# Nanobody substitutions at a loop and helix of a glycosyltransferase

The site posed a mixed chemical problem: a binder had to cover the nonpolar side chains of a loop and neighbouring helix while satisfying the loop's polar backbone. The target was a glycosyltransferase family A protein from *Microcystis aeruginosa*, possibly a single domain of it, and the binder was a 123-residue nanobody. All structures and binding effects described here were computed, not measured.

Target sequence: MLASFNQPILSIVSPTIGNFSGYWLQQLLSVQGNVEFILVYPPGTTAAFIADPRVKILYSLYKGETPQRAFGLMNATGQYILALDDDDFVHPDVVSHIPHPQLSHKLSPSRDLSKNT

Starting nanobody: QVQLVESGGGLVQAGGSLRLSCTASGRTSGIKVMAWFRQAPGKERDRVSAINPKGGISWYHDSVKGRFTISRDNAKNTVYLQMNSLKPEDTAVYYCAASELLAVDDESEYNYWGQGTQVTVSS

Predicted starting complex, target first:
């Protein structure tokens, strides 16, 4: 075996306070493949039950988009990591378009996923 | 479109066990969450446990964590609530509920409800 078959190909890290739309969540979870979705909440909040086992709920030590994102990045286990705001979108096939190993390990939301709203 | 039928309620002594069952029928392919709620007399209805029907993730209210176990049998379209170490405070009508939403917080986000089954725990 050339790689761990338990490791996600992609970690999508999203800082949030839980006010994301149902449409955003539906589009996020439409991403196909071995993906972990890391939603990072500030301390003192309570996350809703999200019915997808690929979702991991984390609570950061400090409130704020920057510390929440950092906490998610520190806990990401994927071969590639995507930082995605909870109002930005990614194509469901994103994993199939990740370049071979000598290329970039990260996808930029601004390059791939900024949808006008 | 979806019918939920509960069974397994009854009278039990404190410290005892019961297993509730909820069988779903009809157009069940859109269901993302199944849950157990309970309502004691004079109290609001509270979510006790939740599970995704395809498995792999479950949730428990702190008051039942370690004592109750939610599980499912896909072949039977059935969700179970195994209730152990029952206390008089667990006395309530227990309802099975289902949602087509991916993220659910309160009872208003559940589309389908069973009729409820009484659980009574005597001291």
């Amino acid at each position: 075996m050339l790689a761990s078959f338990n490791q996600p190909i992609l970690s999508i890290v999203s800082p949030t306070i839980g006010n994301f739309s149902g449409y955003w969540l539906q589009q996020l979870l439409s991403v196909q493949g071995n993906v972990e979705f890391i939603l990072v909440y500030p301390p003192g909040t309570t996350a809703a039950f999200i019915a997808d086992p690929r979702v991991k709920i984390l609570y950061s030590l400090y409130k704020g988009e920057t510390p929440q994102r950092a906490f998610g990045l520190m806990n990401a286990t994927g071969q590639y990591i995507l930082a995605l705001d909870d109002d930005d979108f990614v194509h469901p096939d994103v994993v199939s378009h990740i370049p071979h190993p000598q290329l970039s390990h990260k996808l930029s939301p601004s390059r791939d996923l900024s949808k006008n709203t | 479109q979806v019918q939920l039928v509960e069974s397994g309620g009854g009278l039990v002594q404190a410290g005892g066990s019961l297993r509730l069952s909820c069988t779903a029928s009809g157009r069940t392919s859109g269901i993302k969450v199944m849950a157990w709620f309970r309502q004691a007399p004079g109290k609001e209805r509270d979510r006790v446990s939740a599970i995704n029907p395809k498995g792999g993730i479950s949730w428990y209210h702190d008051s039942v964590k370690g004592r109750f176990t939610i599980s499912r049998d896909n072949a039977k379209n059935t969700v179970y609530l195994q209730m152990n170490s029952l206390k008089p405070e667990d006395t309530a009508v227990y309802y099975c509920a289902a949602s087509e939403l991916l993220a659910v917080d309160d009872e208003s986000e559940y589309n389908y409800w069973g009729q409820g089954t009484q659980v009574t725990v005597s001291s």

Numbering is sequential along each chain, not by an antibody scheme. Initially, binder Val33 in CDR1, Ala50, Ile57 and Trp59 in CDR2, and Val104 in CDR3 surrounded target Phe49. Each variant was made from the running best, and headings name binder residues.

## Proline in place of Gly55, tryptophan in place of Leu102

In CDR2, Gly55 grazed target Pro53. In CDR3, Leu102 packed against target Leu29 and made a backbone-to-backbone hydrogen bond with target Ala51. The predicted effect on binding was unfavorable. No reliable pose emerged, but the indole may have been too bulky beside the helix.

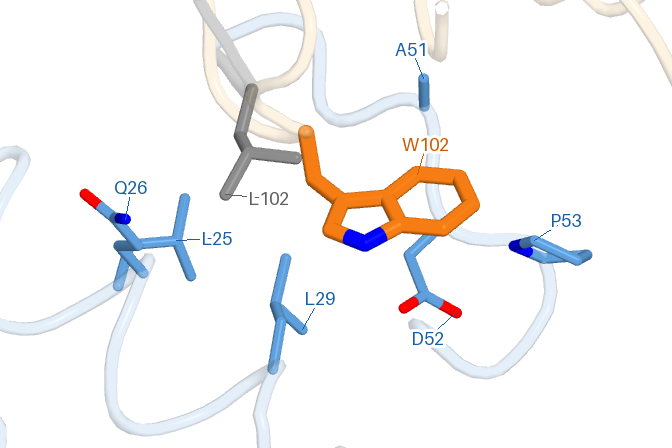
Tryptophan (orange) in place of Leu102 (gray), near target Leu25, Leu29 and Ala51 (blue). Each close-up shows one of several predicted models, with close polar atoms joined by dashes; the text goes by what most predictions agree on, which may be fewer bonds.

## Lysine in place of Ile51, proline in place of Gly55

Ile51, in CDR2, lay marginally against target Phe49, as Gly55 did against target Pro53. The pair was likely detrimental to binding. The pose was uncertain; proline restricts the backbone and may have distorted the CDR2 turn.

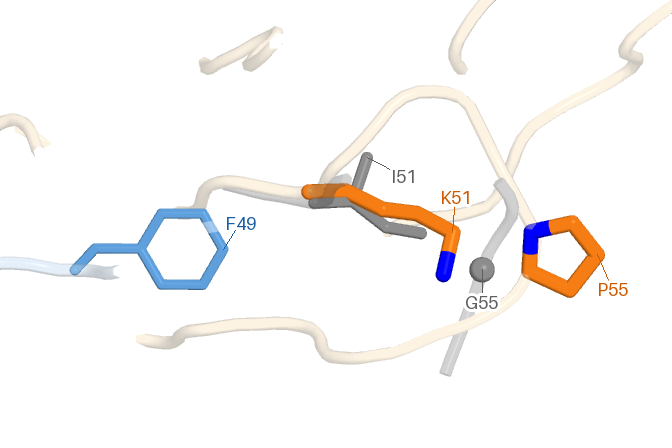
Lysine in place of Ile51 and proline in place of Gly55, with target Phe49.

## Phenylalanine in place of Ile57, valine in place of Ala103, glycine in place of Val104

Ile57 contacted target Phe49 and Pro53, while Ala103 skimmed target Leu25 and Ala48 through Ile50. Val104 packed against target Phe49 and bonded to it backbone to backbone. This complex was likely looser than with the running best. It could not be modelled confidently, though glycine necessarily removed a side chain that had covered the ring.

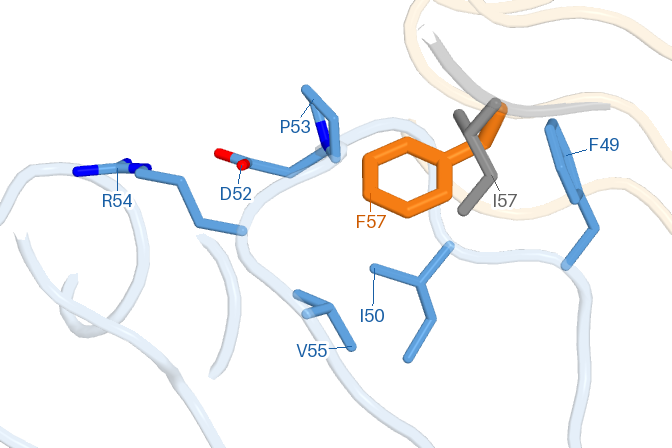
Phenylalanine in place of Ile57, superposed on the earlier pose, near target Phe49 and Pro53.

## Leucine in place of Asn52, methionine in place of Ile57

Asn52, in CDR2, rested on target Ala51, and Ile57 spanned target Phe49 and Pro53. Predicted binding strength shrank. No dependable pose was found; leucine may have put nonpolar bulk too near the target's backbone.

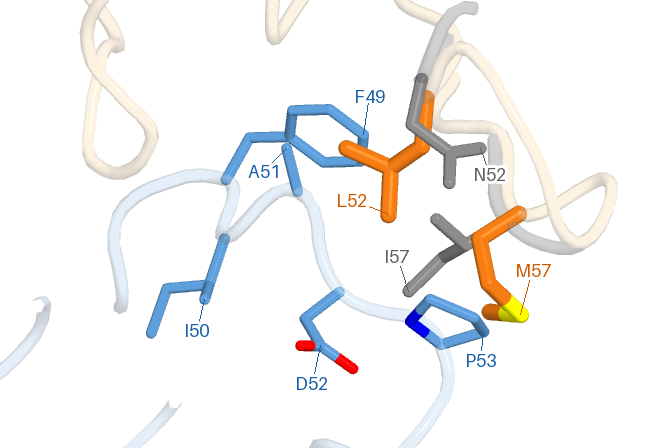
Leucine in place of Asn52 and methionine in place of Ile57, superposed on the earlier pose, near target Phe49, Ala51 and Pro53.

## Leucine in place of Ile51, valine in place of Leu102, asparagine in place of Asp105

Ile51 brushed target Phe49, Leu102 engaged target Leu29 and Ala51, and Asp105 in CDR3 leaned on target Ala48. This binder was predicted to bind more weakly. Its placement was unresolved, but valine may have been too short to reach the helix.

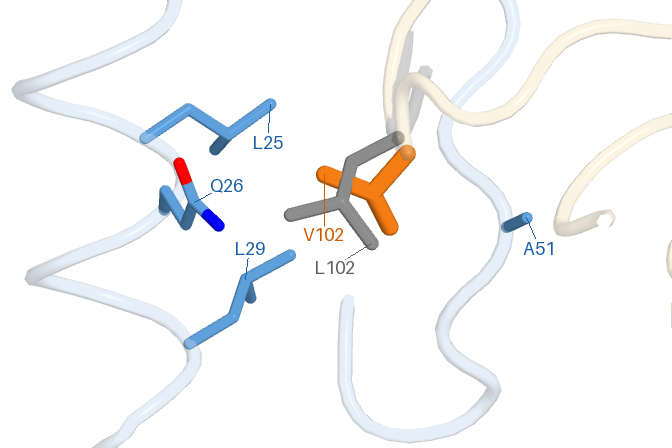
Valine in place of Leu102, near target Leu25, Leu29 and Ala51.

## Asparagine in place of Gly56, glycine in place of Leu102

Gly56, in CDR2, touched target Pro53 only lightly, whereas Leu102 sat against target Leu29. The computed call was unfavorable. The model gave no trustworthy pose, plausibly because glycine offered the helix no side chain.

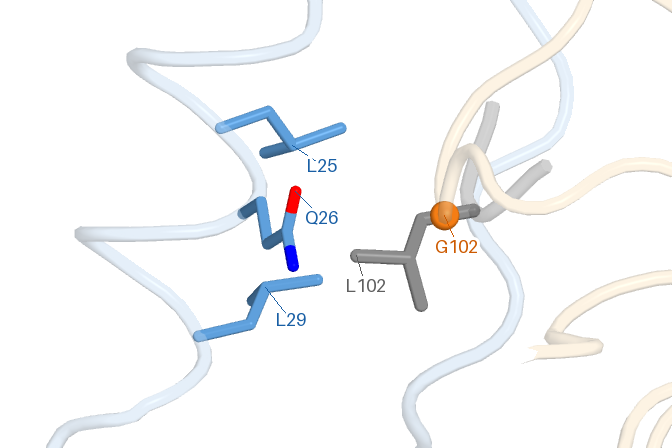
Glycine in place of Leu102, near target Leu25, Gln26 and Leu29.

## Threonine in place of Ser58, glycine in place of Val104

Ser58, in CDR2, was peripheral to target Phe49, which Val104 held through both side chain and backbone. The substitutions were likely detrimental to binding. The pose was again uncertain; glycine can still hydrogen-bond, but may have left CDR3 too flexible.

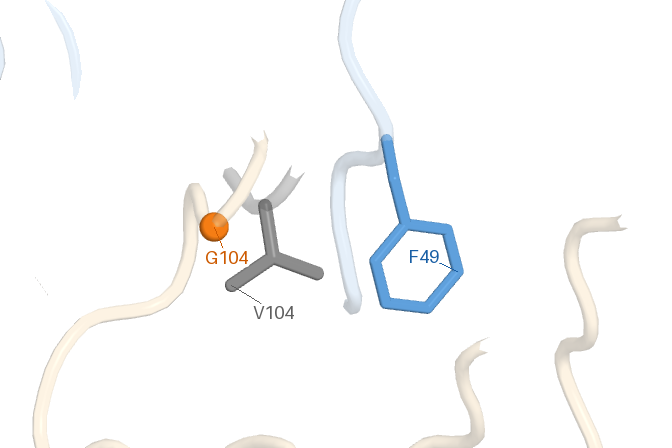
Glycine in place of Val104, beside target Phe49.

## Leucine in place of Pro53, threonine in place of Leu102

The binder's Pro53, in CDR2, had no consistent target contact, while Leu102 met target Leu29 and Ala51. The complex was likely looser. Without a reliable pose, either a slackened CDR2 or a shorter, more polar residue against the helix could have been responsible.

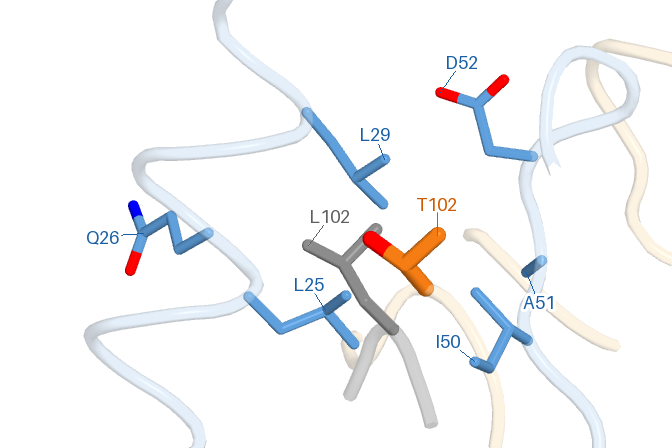
Threonine in place of Leu102, superposed on the earlier pose, near target Leu29 and Ala51.

## Arginine in place of Gly55, phenylalanine in place of Ile57

Gly55 bordered target Pro53, and Ile57 lay across that proline and target Phe49. Expected binding strength fell. No secure placement resulted; both larger side chains may have crowded the target loop.

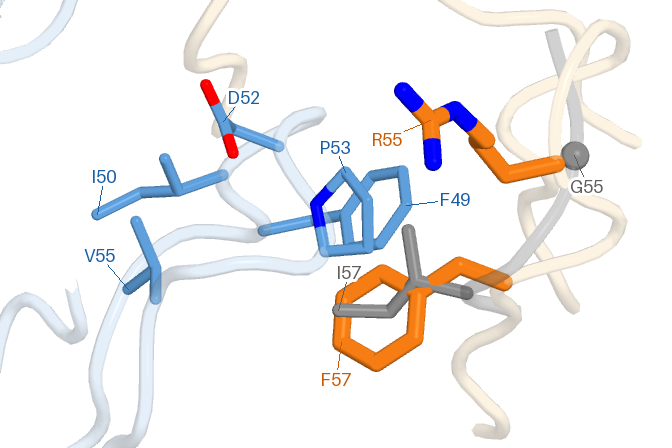
Arginine in place of Gly55 and phenylalanine in place of Ile57, near target Phe49 and Pro53.

## Valine in place of Ile51, isoleucine in place of Val104

Ile51 scarcely reached target Phe49, whereas Val104 packed and hydrogen-bonded there. This binder was modelled as binding more weakly. Its pose was unreliable, and contacts did not explain why such conservative substitutions mattered.

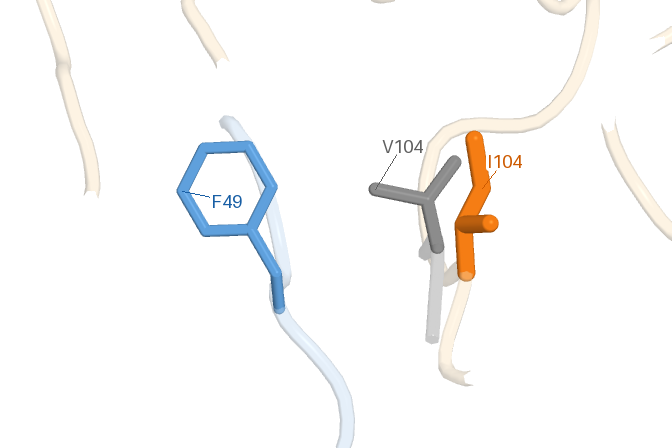
Isoleucine in place of Val104, beside target Phe49.

## Aspartate in place of Gly56, isoleucine in place of Val104 and of Asp105

Gly56 grazed target Pro53, Val104 engaged target Phe49, and Asp105 contacted target Ala48. The predicted effect was unfavorable. The complex was poorly defined, but a second setback involving Ile104 suggested little spare room there.

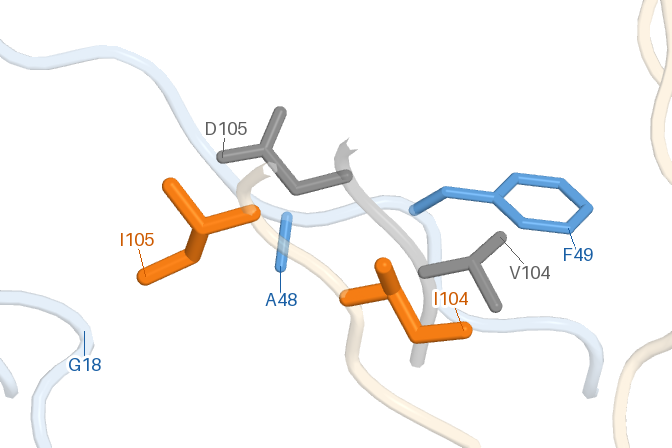
Isoleucine in place of both Val104 and Asp105, near target Ala48 and Phe49.

## Tryptophan in place of Ile51, asparagine in place of Ile57

Ile51 lay at the margin of target Phe49, and Ile57 made nonpolar contact with target Phe49 and Pro53. The pair was likely highly beneficial for binding and became the running best.

Asn57 kept that packing and added a hydrogen bond to the backbone of target Ile50, while Trp51 remained marginal. Binder Asn52 gained a bond to the backbone of target Ala51, although Val104 stopped packing on target Phe49. Satisfying the loop's backbone probably drove the gain, but neither substitution was tested alone.

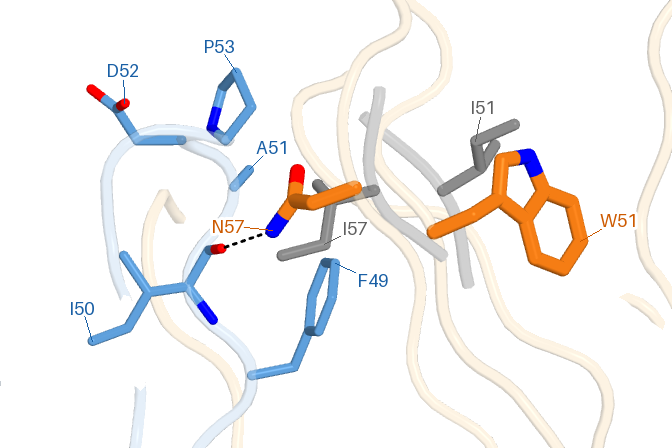
Tryptophan in place of Ile51 and asparagine in place of Ile57, near target Phe49, Ile50 and Pro53.

## Aspartate in place of Gly55, serine in place of Leu102

Gly55 still skirted target Pro53. Leu102 now packed against target Leu25, Leu29 and Ala51, retaining its backbone bond. The complex was likely much looser than with the running best. No credible pose remained; small, polar serine was presumably a poor partner for the helix's leucines.

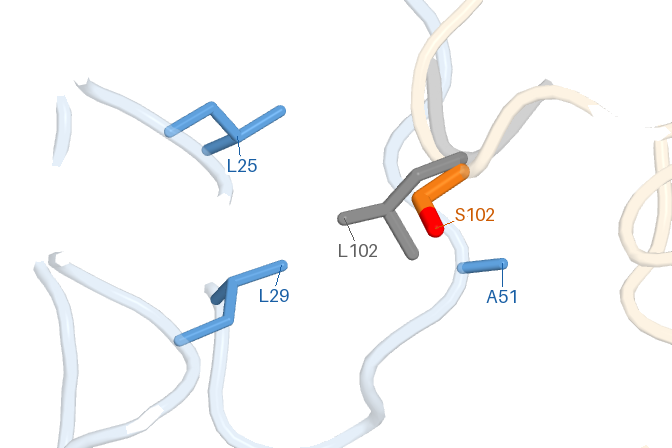
Serine in place of Leu102, near target Leu25, Leu29 and Ala51.

## Valine in place of Ala50, glutamine in place of Trp59

Both original residues packed against target Phe49. Predicted binding strength grew, and this variant became the running best. Val50 and Gln59 both kept contact with the ring, and Val104 regained its packing there. Enlarging one side chain while trimming the other may have seated the phenylalanine more snugly.

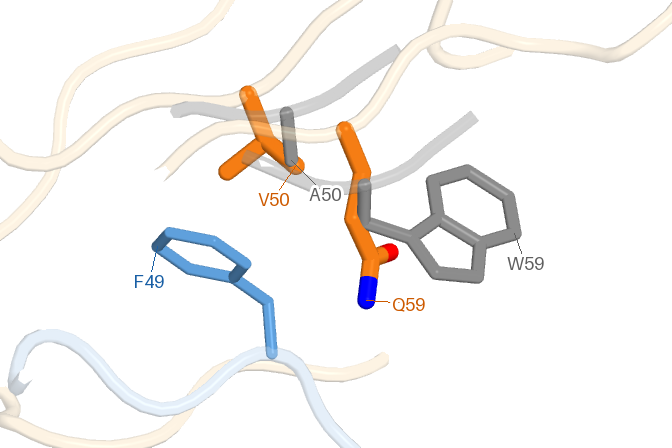
Valine in place of Ala50 and glutamine in place of Trp59, around target Phe49.

## Methionine in place of Val50, arginine in place of Leu102

Val50 contacted target Phe49, while Leu102 now lay against target Gln26 and Leu29 and still bonded to target Ala51. This binder was predicted to bind far more weakly. The pose was indeterminate; methionine may have crowded the ring, and arginine brought charge to a largely nonpolar patch.

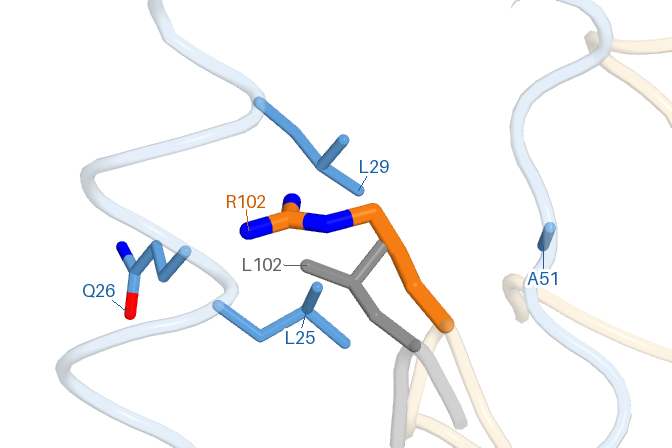
Arginine in place of Leu102, superposed on the earlier pose, near target Gln26 and Leu29.

## Tyrosine in place of Lys32, leucine in place of Val50, glutamine in place of Asn52

Lys32, in CDR1, brushed target Ala51, and Val50 met target Phe49. Asn52 packed against target Ala51 and bonded to its backbone. The computed call was strongly unfavorable. No pose was dependable, but the longer side chains at 50 and 52 may have held the loop away.

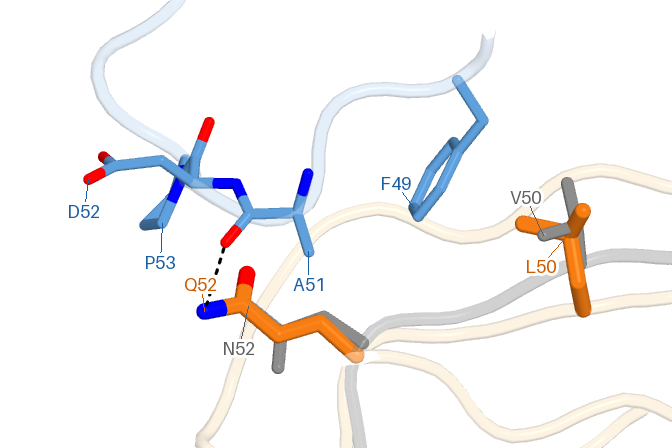
Leucine in place of Val50 and glutamine in place of Asn52, near target Phe49 and Ala51.

## Threonine in place of Asn57, asparagine in place of Ser58

Asn57 packed against target Phe49 and Pro53 and bonded to the backbone of target Ile50; Ser58 grazed target Phe49. The pair was likely very detrimental to binding. The placement was uncertain, but threonine's shorter reach may have cost the hydrogen bond.

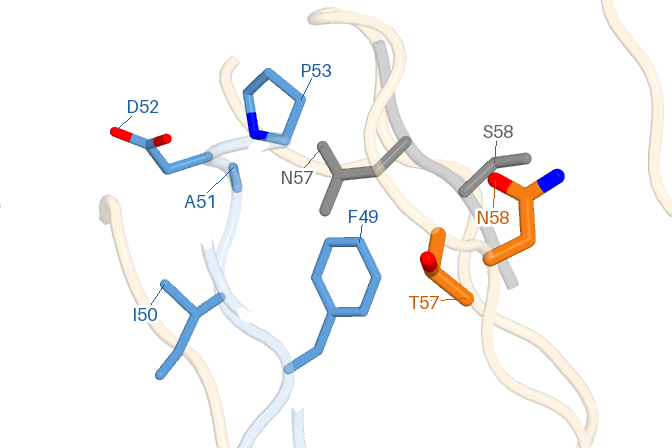
Threonine in place of Asn57 and asparagine in place of Ser58, near target Phe49, Ile50 and Pro53.

## Isoleucine in place of Ser58 and of Leu102, threonine in place of Val104

Ser58 bordered target Phe49, Leu102 contacted target Gln26 and Leu29, and Val104 covered target Phe49. The complex was likely much looser.

Both CDR3 backbone bonds survived, and binder Ala103 gained packing on target Ile50. However, Ile58 made no stable contact, Ile102 packed against target Leu29 and Ala51 but not Gln26, and Thr104 no longer packed on target Phe49. The backbone bonds apparently could not compensate for altered side-chain fit.

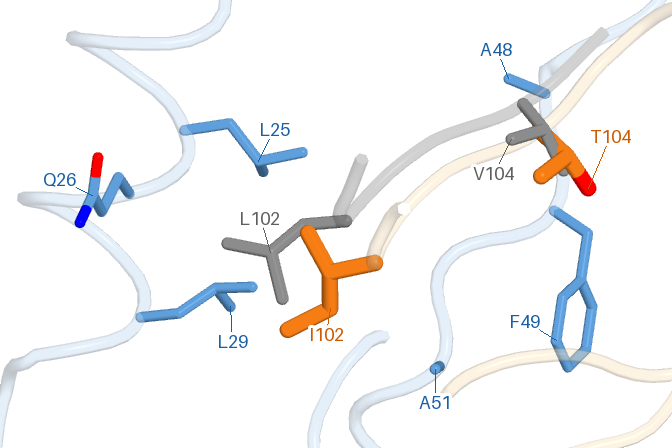
Isoleucine in place of Leu102 and threonine in place of Val104, near target Gln26, Leu29 and Phe49.

## Glutamine in place of Lys32, isoleucine in place of Trp51, serine in place of Asn52

Lys32 and Trp51 lightly touched target Ala51 and Phe49, respectively. Asn52 packed and hydrogen-bonded at target Ala51. This binder was predicted to bind more strongly and became the running best.

Gln32 and the restored Ile51 stayed peripheral. Ser52 lost the hydrogen bond but packed against both target Phe49 and Ala51, and Asn57 gained contact with target Asp52. The smaller serine may have allowed a closer approach, though its contribution was not isolated. Trp51 was evidently dispensable in this setting.

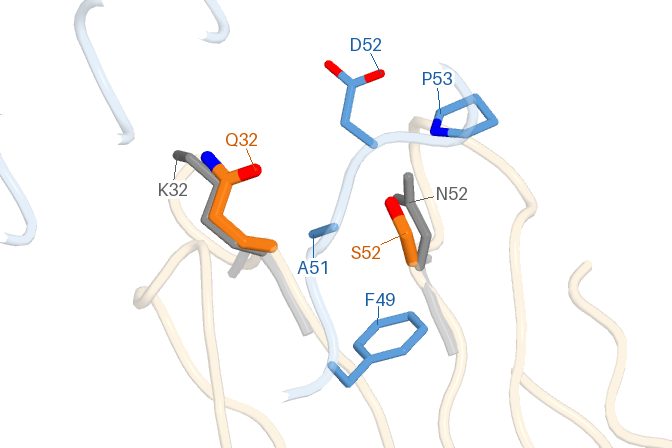
Glutamine in place of Lys32 and serine in place of Asn52, near target Phe49, Ala51 and Asp52.

## The final design and the site's requirements

The last variant was the best overall, with a confidently modelled interface and far stronger predicted binding than the start. It carried forward Gln32, Val50, Ser52, Asn57 and Gln59.

Final nanobody: QVQLVESGGGLVQAGGSLRLSCTASGRTSGIQVMAWFRQAPGKERDRVSVISPKGGNSQYHDSVKGRFTISRDNAKNTVYLQMNSLKPEDTAVYYCAASELLAVDDESEYNYWGQGTQVTVSS

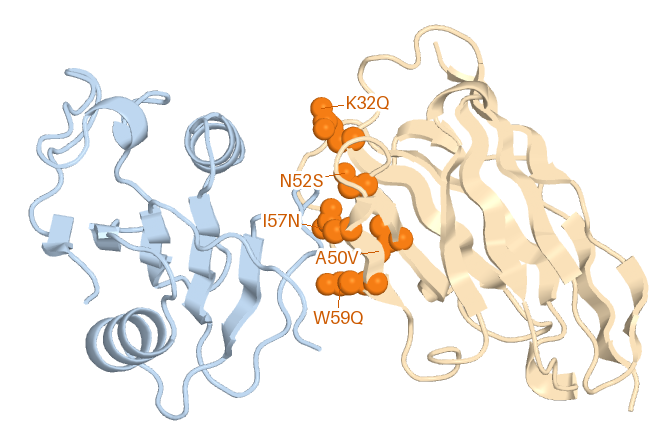
The final complex, with the target pale blue, the binder pale orange and side chains differing from the start as orange spheres.

The predictions favored enclosing target Phe49 with compact nonpolar side chains, namely valines at binder positions 33, 50 and 104, flanked by a small serine at 52 and glutamine at 59. At 57 they favored asparagine, which could both pack on the loop and bond to the backbone of target Ile50. In CDR3, they favored Leu102 against target Gln26 and Leu29, Asp105 against target Ala48, and backbone bonds from Leu102 and Val104 to target Ala51 and Phe49.

Because substitutions always came in combination, the cautions are inferences. The predictions argued against replacing binder Leu102, Val104, Ser58 or the glycines at 55 and 56, against long side chains at 50 and 52, and against bulky nonpolar ones at 57.